The target is aspartate 1-decarboxylase, a bacterial enzyme, and the binder is a nanobody; both are numbered sequentially along the chains shown here.

Target sequence: MLRAFLRSKIHRATVTHVDVEYEGSLSLDEDLMTAAGLWPFERIDVWNVSNGERFSTYIIRGEKGSRQVGVYGAAGRKVKVGDIIIIAAYAYLEDDEVEFFTPKIVLMEEGNRIGRVK

Starting nanobody: QVQLVESGGGLVQPRGSLRLSCAASGFDRAALMSSWYRQAPGKEREMVSTISSDGGFINYSDSVKGRFTISRDNAKNTVYLHMNSLKPEDTAVYYCNAWQGGESPWGQGTQVTVSS

The two are predicted to dock like this:
């Protein structure tokens, strides 16, 4: 039986730019993707701490070191620049994979600096 | 075709100041996010400062915070880096970068040299 488990979470990132006119997606600084173990085009869920909205989208790679967290397309209607968001990705695990599975958690610092990774 | 042209680099004494400019052309509208990076010889390119198109997100690397200021003039499609209290460690080629939703064009760079 496959069950969905949290695989990765970026906790309290700041939205850096929004454009509803570009193709729908969310761009992440490549350094942040590496820290969180996230890949281009991977599905993510986003929880907006600032306004309570939730949505799903996919990742596109942003410039390394830019500290960007950009939101595009229809998802842009659910955020504004400066909003604090949580980004979550899930894995489907078999029962025998659950016991030793640990999600990767990235705690963000001011200005989208990467803080503790656990 | 988008082009970015940096200018304003040069030789400056320690504690001096410079203003770098990044002029953009060929954009239908302002870049969503613009950044300054620098690369010293033998080092990796590093982010110096970044600014969103509406100015709502501005950030600096720890090494320049308090000394450098990023700003933009959307009417001129130009991004600036005001550099104060310059140190020999700030010597590098400075590049501007623009993000346009999956595209990330770069300028050619401008040399900043702070005498030791």
């Amino acid at each position: 039986m496959l069950r969905a488990f949290l695989r990765s979470k970026i906790h309290r990132a700041t939205v850096t730019h929004v454009d509803v006119e570009y193709e729908g997606s969310l761009s992440l600084d490549e350094d942040l993707m590496t820290a969180a173990g996230l890949w281009p085009f991977e599905r993510i869920d986003v929880w907006n701490v600032s306004n309570g909205e939730r949505f799903s989208t996919y990742i596109i790679r942003g410039e390394k070191g830019s500290r960007q967290v950009g939101v595009y397309g229809a998802a842009g209607r659910k955020v504004k620049v400066g909003d604090i968001i949580i980004i979550a990705a899930y894995a489907y695990l078999e029962d025998d994979e659950v016991e030793f599975f640990t999600p990767k958690i990235v705690l963000m610092e001011e200005g989208n600096r990467i803080g503790r990774v656990k | 075709q988008v082009q970015l042209v940096e200018s304003g680099g040069g030789l400056v004494q320690p504690r001096g100041s410079l203003r770098l400019s990044c002029a953009a052309s060929g954009f239908d509208r302002a870049a969503l996010m613009s950044s300054w990076y620098r690369q010293a010889p033998g080092k990796e390119r590093e982010m110096v400062s970044t600014i969103s198109s509406d100015g709502g997100f501005i950030n600096y690397s720890d090494s320049v915070k308090g000394r450098f200021t990023i700003s933009r003039d959307n009417a001129k499609n130009t991004v600036y880096l005001h550099m104060n209290s310059l140190k020999p460690e700030d010597t590098a080629v400075y590049y501007c970068n623009a993000w346009q939703g999956g595209e990330s064009p770069w300028g050619q760079g401008t040399q900043v040299t702070v005498s030791s």

Everything reported below, from the structures and their contacts to the rankings, is a model's prediction, and none of it has been measured in an experiment.

What happens when two small polar side chains near the target are enlarged together, with p.Ser52Tyr in CDR2 and p.Asn97Lys in CDR3? The mutant ranks far lower than the starting design, which remains the reference. In the reference, Ser52 only just reaches the target's Thr16, and Asn97 only just reaches its Glu63. The model places neither new side chain reliably. A lysine might be expected to suit an acidic glutamate, so charge alone doesn't account for the result, and the pair can't be separated.

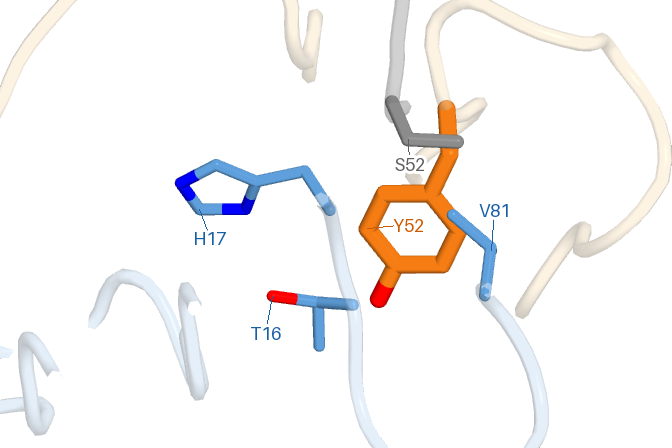
The p.Ser52Tyr mutation, with the old side chain in gray, the new one in orange and the target's Thr16, His17 and Val81 in blue. Throughout, dashed lines are the polar contacts of just the one model drawn; the text follows the consensus of the predictions, so the two can differ.

Can the binder's Arg29 in CDR1 give way to histidine while a CDR3 glycine becomes lysine, as p.Arg29His and p.Gly101Lys? The predicted effect is strongly negative, and the reference stands. Arg29 forms a salt bridge with the target's Asp19 and packs against its Glu21; His29 holds no lasting contact. Lys101 does gain something, packing on the target's Tyr22 and hydrogen-bonding to it through its own backbone. A likely reason for the drop is the lost charge pairing, since histidine is a weaker partner for an acid, but Lys101 may share the blame.

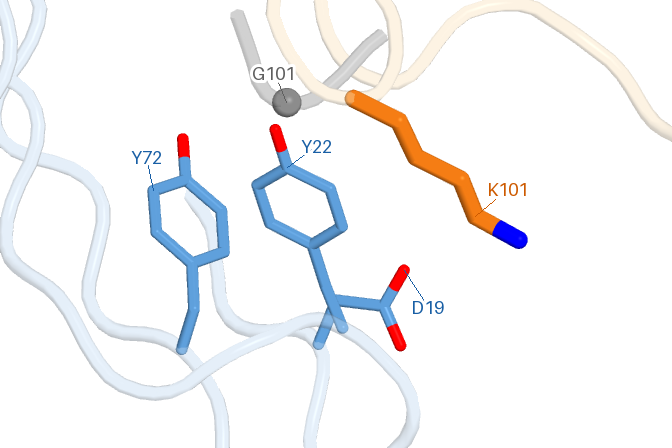
The p.Gly101Lys mutation beside the target's Asp19, Tyr22 and Tyr72.

How much does one methylene group matter at position 100 in CDR3, where p.Gln100Asn keeps the amide but shortens the side chain? The mutant ranks far lower, so the reference is unchanged. Gln100 makes only slight contact with the target's Tyr22, and Asn100 makes none that lasts. Nearby, the binder's Trp99 loses its hydrogen bond to the target's Gln68 and packs on Ile60 instead. The shorter reach probably plays a part, though such a slight starting contact hardly explains so large a drop.

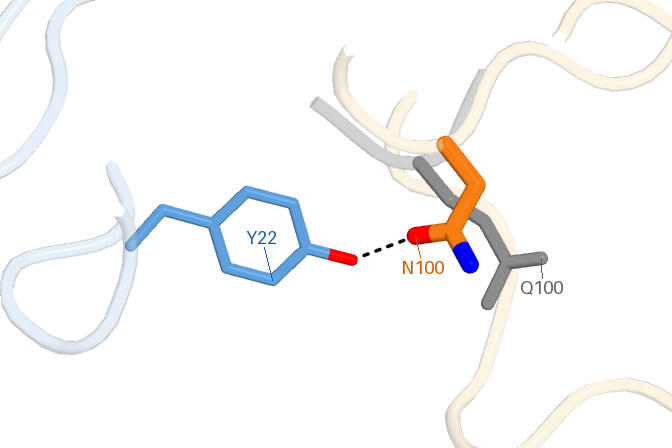
The p.Gln100Asn mutation in the starting design, near the target's Tyr22.

What if the side chain is lengthened instead, at position 97 in CDR3, with p.Asn97Gln? This mutant ranks lower, and the starting design is still the reference. On paper, the new residue does well: where Asn97 only grazes the target's Glu63, Gln97 packs on it and hydrogen-bonds to it. But the binder's Ser104 loses its own hydrogen bond to that same glutamate. One reading is that the two polar groups compete for one partner, so the gain is partly a swap. New contacts from Asp54 to Val81 and from Trp99 to His17 don't rescue the ranking.

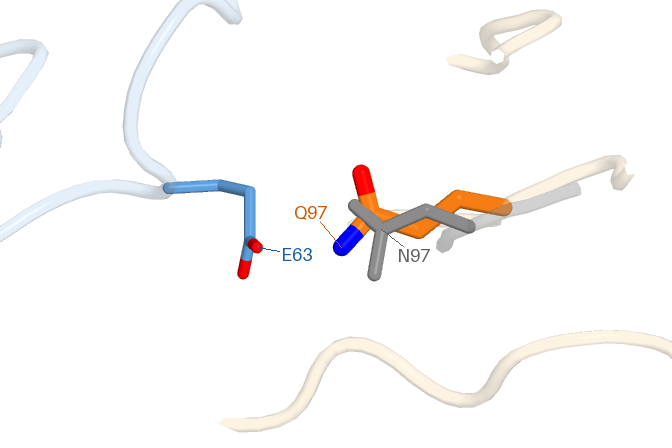
The p.Asn97Gln mutation facing the target's Glu63.

Does the shape of a greasy side chain matter at position 32 in CDR1, where p.Leu32Ile swaps one branched hydrophobic residue for another? The predicted effect is strongly negative, and the mutation isn't kept. Leu32 packs against the target's His17, Asp19 and Tyr72, whereas Ile32 has no dependable placement in the model. The two side chains are equally greasy and the same size, so polarity can't be the cause. Their different branching might be, but the contacts don't settle it.

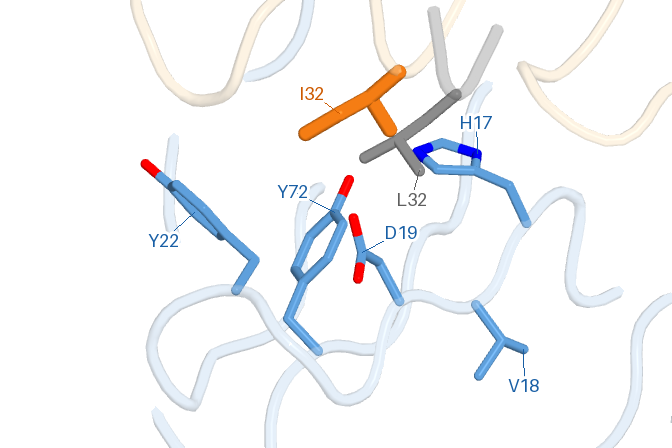
The p.Leu32Ile mutation among the target's His17, Val18, Asp19, Tyr22 and Tyr72.

What if that same position turns polar, with p.Leu32Asn, while CDR2 takes p.Ser52Asn? The mutant ranks higher, and both mutations carry forward into a new reference. Asn32 still packs on the target's His17 and now hydrogen-bonds to Asp19, giving up the packing on Tyr72. Asn52's side chain hydrogen-bonds to the backbone of Thr16, which Ser52 scarcely met. Gln100 also picks up a hydrogen bond to Tyr22. A polar amide plausibly suits the acidic Asp19 better than leucine does, but this pair alone can't show which mutation matters more.

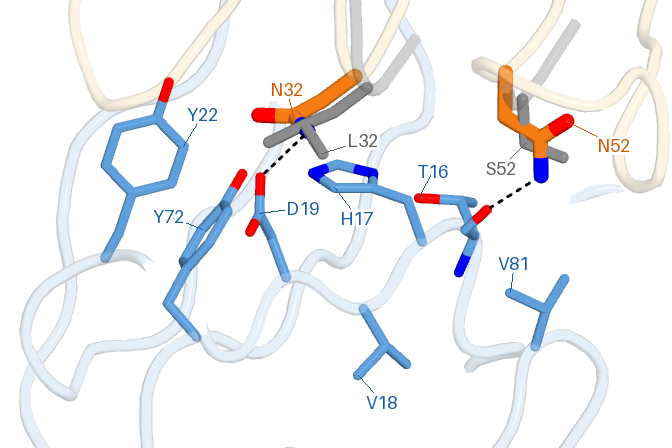
The p.Leu32Asn and p.Ser52Asn mutations with the target's Thr16, His17, Val18, Asp19, Tyr22, Tyr72 and Val81.

Would an aromatic ring serve better than methionine at position 33 in CDR1, as in p.Met33Phe? It ranks about level with the reference, so the mutation is not adopted. Met33 packs on the target's Thr16, His17 and Gln68. Phe33 keeps all three and adds Ser66, which the binder's Thr50 now packs on too. Against that, Gln100 loses its packing on Tyr22. The gains and losses may roughly cancel, and both side chains are large and hydrophobic, which fits a neutral result.

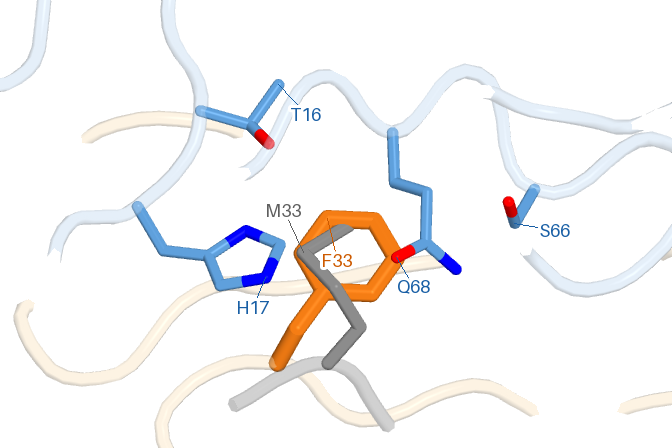
The p.Met33Phe mutation with the target's Thr16, His17, Ser66 and Gln68.

Is Asn52 in CDR2 earning its place, or does p.Asn52Ser, which restores the original residue, do just as well? The mutant ranks lower, and Asn52 stays. Its side chain hydrogen-bonds to the backbone of the target's Thr16; Ser52 only brushes Thr16 and His17. The shorter serine probably can't keep that bond. Because this mutation stands alone, it shows that asparagine at 52 contributes to the reference's predicted advantage, at least alongside Asn32.

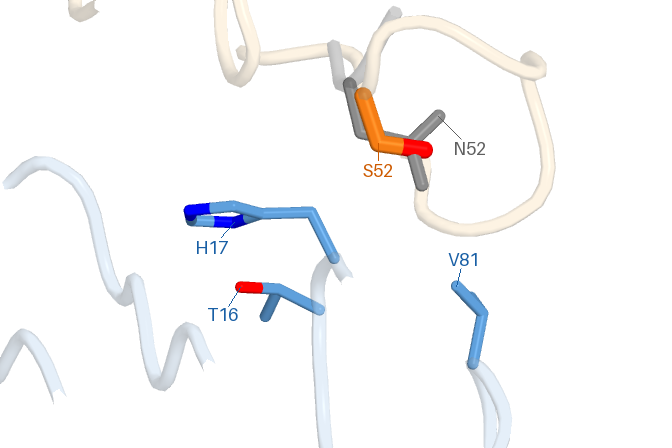
The p.Asn52Ser mutation near the target's Thr16, His17 and Val81.

What do two added branches do, one in p.Asn52Ile in CDR2 and the other in p.Ser104Thr in CDR3? Together they rank far lower, and the reference holds. Before the change, Asn52 hydrogen-bonds to the backbone of Thr16 and Ser104 hydrogen-bonds to the target's Glu63. Afterward, neither residue is placed with any certainty. Isoleucine's side chain can't hydrogen-bond at all, which likely hurts at 52. Threonine keeps its hydroxyl, so its share of the loss is harder to judge.

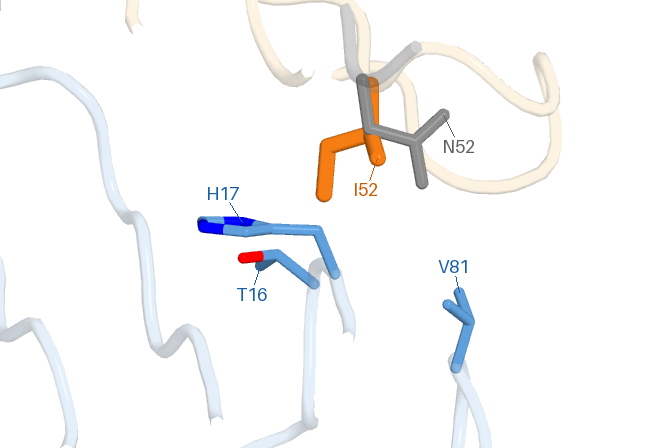
The p.Asn52Ile mutation, laid onto the earlier design's pose, with the target's Thr16, His17 and Val81.

How does p.Gln100Asn in CDR3 fare on the current reference, where Gln100 both hydrogen-bonds to the target's Tyr22 and packs on it? The mutant again ranks far lower, and glutamine is retained. This time the model can't settle Asn100 into a trustworthy position. The side chains carry the same amide and differ only in length, so reach is the simplest inference. The result also agrees with the earlier trial of this mutation, made before Asn32 and Asn52 were present.

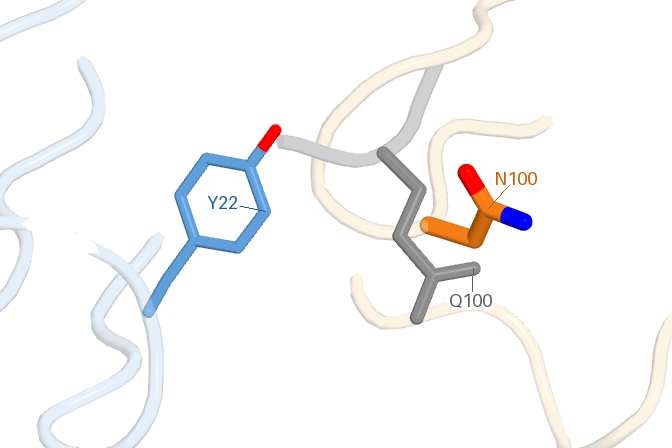
The p.Gln100Asn mutation in the design carrying Asn32 and Asn52, near the target's Tyr22.

Can CDR2 trade a ring for a charge at one position and an amide for a ring at another, with p.Phe57Arg and p.Asn59Tyr? The predicted effect is strongly negative, and neither mutation is kept. Phe57 packs on the target's Thr16 and Gly111. Asn59 packs on Arg67 and Gly111, and its side chain hydrogen-bonds to Arg67 and to the backbone of Gly111. Neither replacement has a reliable pose. Placing a positive charge on a side of the target that already has Arg67 may be unfavorable, but the two changes remain entangled.

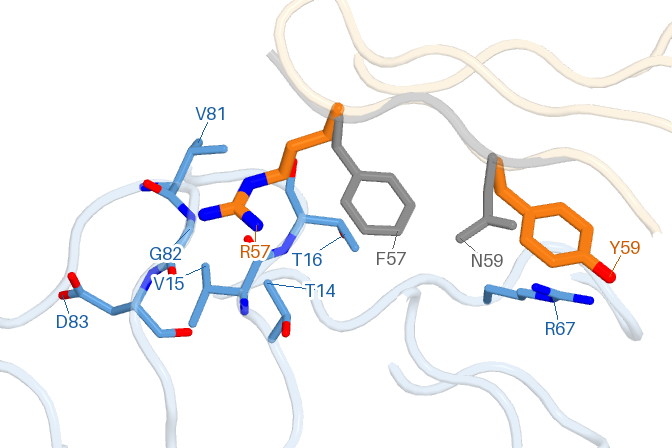
The p.Phe57Arg and p.Asn59Tyr mutations, laid onto the earlier design's pose, with the target's Thr14, Val15, Thr16, Arg67, Val81, Gly82 and Asp83.

Could tyrosine replace the arginine at position 29 in CDR1 if CDR2 also changes, as p.Arg29Tyr with p.Thr50Ser? This mutant ranks lower, leaving the reference as it was. Arg29's salt bridge with the target's Asp19 disappears, along with its packing on Glu21 and Tyr22, and Tyr29 finds no steady contact. The binder's Asn32 also lets go of Asp19. Ser50 does gain a side-chain hydrogen bond to the backbone of Ser66, which evidently isn't enough. An uncharged tyrosine can't replace a salt bridge, the likeliest reason for the drop.

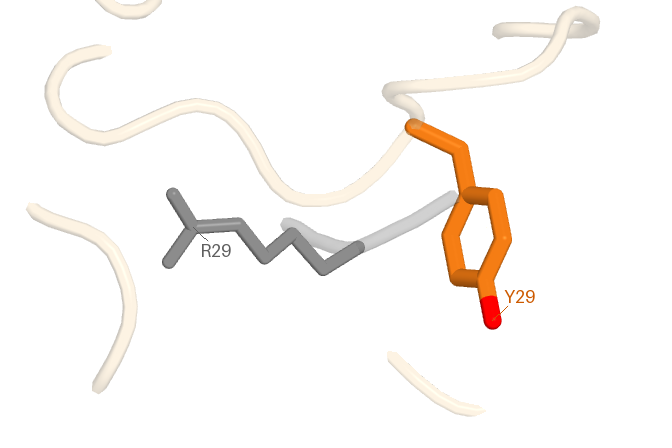
The p.Arg29Tyr mutation, with the old binder laid onto the new pose and no target residue close enough to be drawn.

What happens when CDR1 returns to leucine with p.Asn32Leu while CDR3 stiffens with p.Gly101Pro? The pair ranks far lower, and the reference keeps Asn32 and Gly101. Asn32 packs on the target's His17 and hydrogen-bonds to Asp19, a bond leucine's side chain cannot make. Gly101 only skims Tyr22. In the mutant, both new residues are poorly defined. The lost hydrogen bond is a reasonable suspect, but the proline could equally be at fault on this evidence.

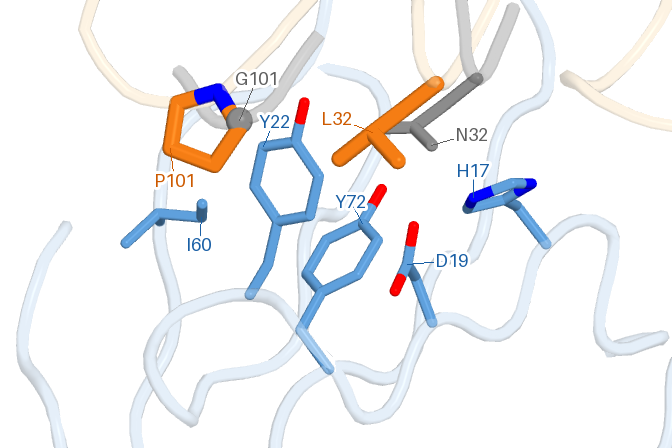
The p.Asn32Leu and p.Gly101Pro mutations with the target's His17, Asp19, Tyr22, Ile60 and Tyr72.

What do two changes within CDR1, p.Ala30Pro and p.Met33Leu, do together? The mutant ranks higher, and it becomes the new reference with both mutations aboard. The contacts offer little explanation. Position 30 has no steady contact with the target before or after. Leu33 still packs on His17 and Gln68 but gives up Thr16, so it touches less than Met33 did. Proline is more rigid than alanine and might steady the loop, but that is a guess, and credit can't be divided between the two.

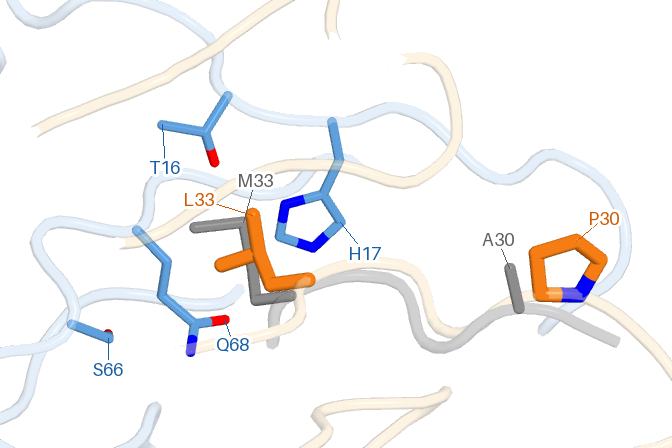
The p.Met33Leu and p.Ala30Pro mutations with the target's Thr16, His17, Ser66 and Gln68.

Does the interface tolerate amides in place of two hydrophobic side chains, with p.Leu33Asn in CDR1 and p.Phe57Asn in CDR2? It ranks far lower, and both hydrophobic residues stay. Leu33 packs on the target's His17 and Gln68, and Phe57 packs on Thr16. The model gives neither asparagine a dependable position. Both mutations swap greasy surface for a smaller or more polar group, so lost hydrophobic packing is the natural inference, though the split between them is unknown.

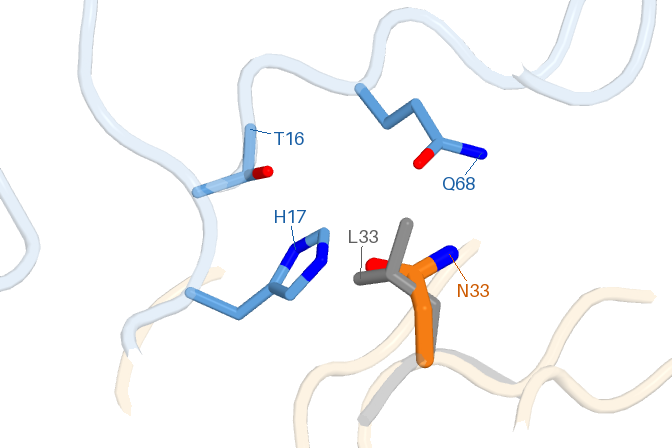
The p.Leu33Asn mutation, laid onto the earlier design's pose, with the target's Thr16, His17 and Gln68.

Can position 59 in CDR2 carry a positive charge, as in p.Asn59Lys? The predicted effect is strongly negative, and Asn59 remains in the reference. Asn59 hydrogen-bonds to the target's Arg67 and to the backbone of Gly111, and packs on both residues. Lys59 can't be placed with confidence. Lysine and arginine carry like charges, so repulsion from Arg67 probably contributes. With nothing else changed, this loss belongs to position 59 alone.

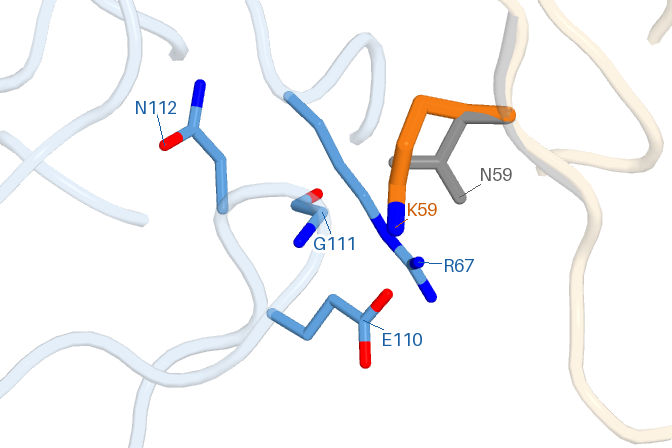
The p.Asn59Lys mutation, laid onto the earlier design's pose, with the target's Arg67, Glu110, Gly111 and Asn112.

How about adding a hydroxyl to the CDR2 ring with p.Phe57Tyr while p.Ser104Arg puts a positive charge in CDR3? The mutant ranks far lower, and the reference is unchanged. Tyr57 still packs on the target's Thr16, as Phe57 does. Position 104 changes more: Ser104 packs on Glu63 and hydrogen-bonds to it, while Arg104 merely skims Ile60. The binder's Trp99 also loses its hydrogen bonds to Gln68 and Tyr72. Arginine's bulk may be what disturbs this area, since its charge should have suited Glu63, but Tyr57 isn't cleared.

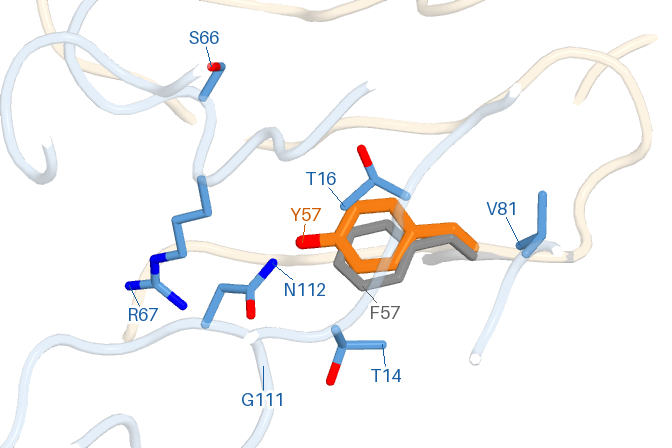
The p.Phe57Tyr mutation with the target's Thr14, Thr16, Ser66, Arg67, Val81, Gly111 and Asn112.

And what does p.Gly101Pro in CDR3 do by itself, on the reference that has Asn32, Pro30 and Leu33? The mutant ranks higher, and Pro101 is carried forward. Gly101 barely meets the target's Tyr22, whereas Pro101 packs on Tyr22, Ile60 and Tyr72. Trp99 gains packing on Ile60 but loses its hydrogen bond to Gln68, and the backbone of Tyr60 now hydrogen-bonds to Arg67. Proline offers hydrophobic surface that glycine lacks, which plausibly suits these neighbors. The result also makes Leu32 the likelier problem in the earlier pair, although the background has changed since.

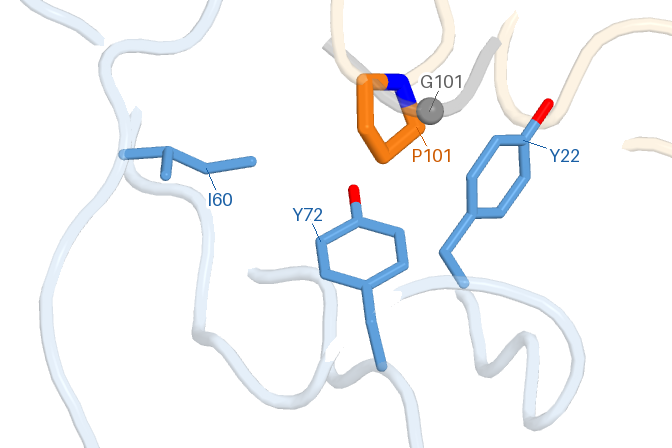
The p.Gly101Pro mutation with the target's Tyr22, Ile60 and Tyr72.

This last mutant is the best design overall and ranks far higher than the starting one. It carries p.Ala30Pro, p.Leu32Asn, p.Met33Leu, p.Ser52Asn and p.Gly101Pro.

Final nanobody: QVQLVESGGGLVQPRGSLRLSCAASGFDRPANLSSWYRQAPGKEREMVSTINSDGGFINYSDSVKGRFTISRDNAKNTVYLHMNSLKPEDTAVYYCNAWQPGESPWGQGTQVTVSS

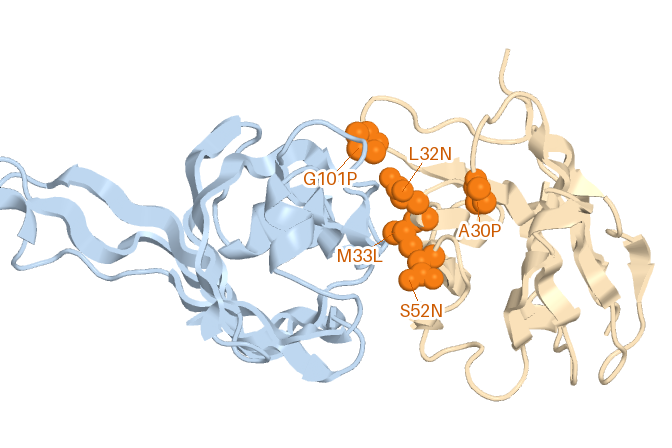
The whole final complex, with the target in pale blue, the binder in pale orange and the side chains that differ from the start shown as orange spheres.

So what does this target seem to want from a binder? At its acidic Asp19, the predictions favor a positive charge at binder position 29 and a polar amide at 32. Both replacements for Arg29 rank lower, though each came with a second mutation. At 32, isoleucine fails by itself, and leucine is part of the weaker designs.

Position 33 favors a hydrophobic side chain: methionine and phenylalanine rank about level, leucine arrives in a better pair, and asparagine appears only in a failed one. Phe57 looks worth keeping too, but arginine, asparagine and tyrosine were all tried there in pairs, so none is ruled out cleanly.

Asparagine is favored at 52, where its side chain reaches the backbone of Thr16, and at 59, where it meets Arg67 and Gly111. Serine at 52 and lysine at 59 each rank lower as single changes. Near Arg67, extra positive charge is best avoided.

In CDR3, Gln100 needs its full length to reach Tyr22, and a proline at 101 adds useful hydrophobic packing beside it. Around Glu63, the predictions favor leaving Asn97 and Ser104 alone: glutamine at 97 makes new contacts and still ranks lower, while the other changes at these two positions were tested only in pairs. Trp99, at the center of the modelled CDR3 contacts, was never varied, so its importance is inferred from its contacts alone.

The broader lesson is to match each side chain to its neighbor's charge, polarity and size, and not to trust a new contact until the whole interface has been weighed.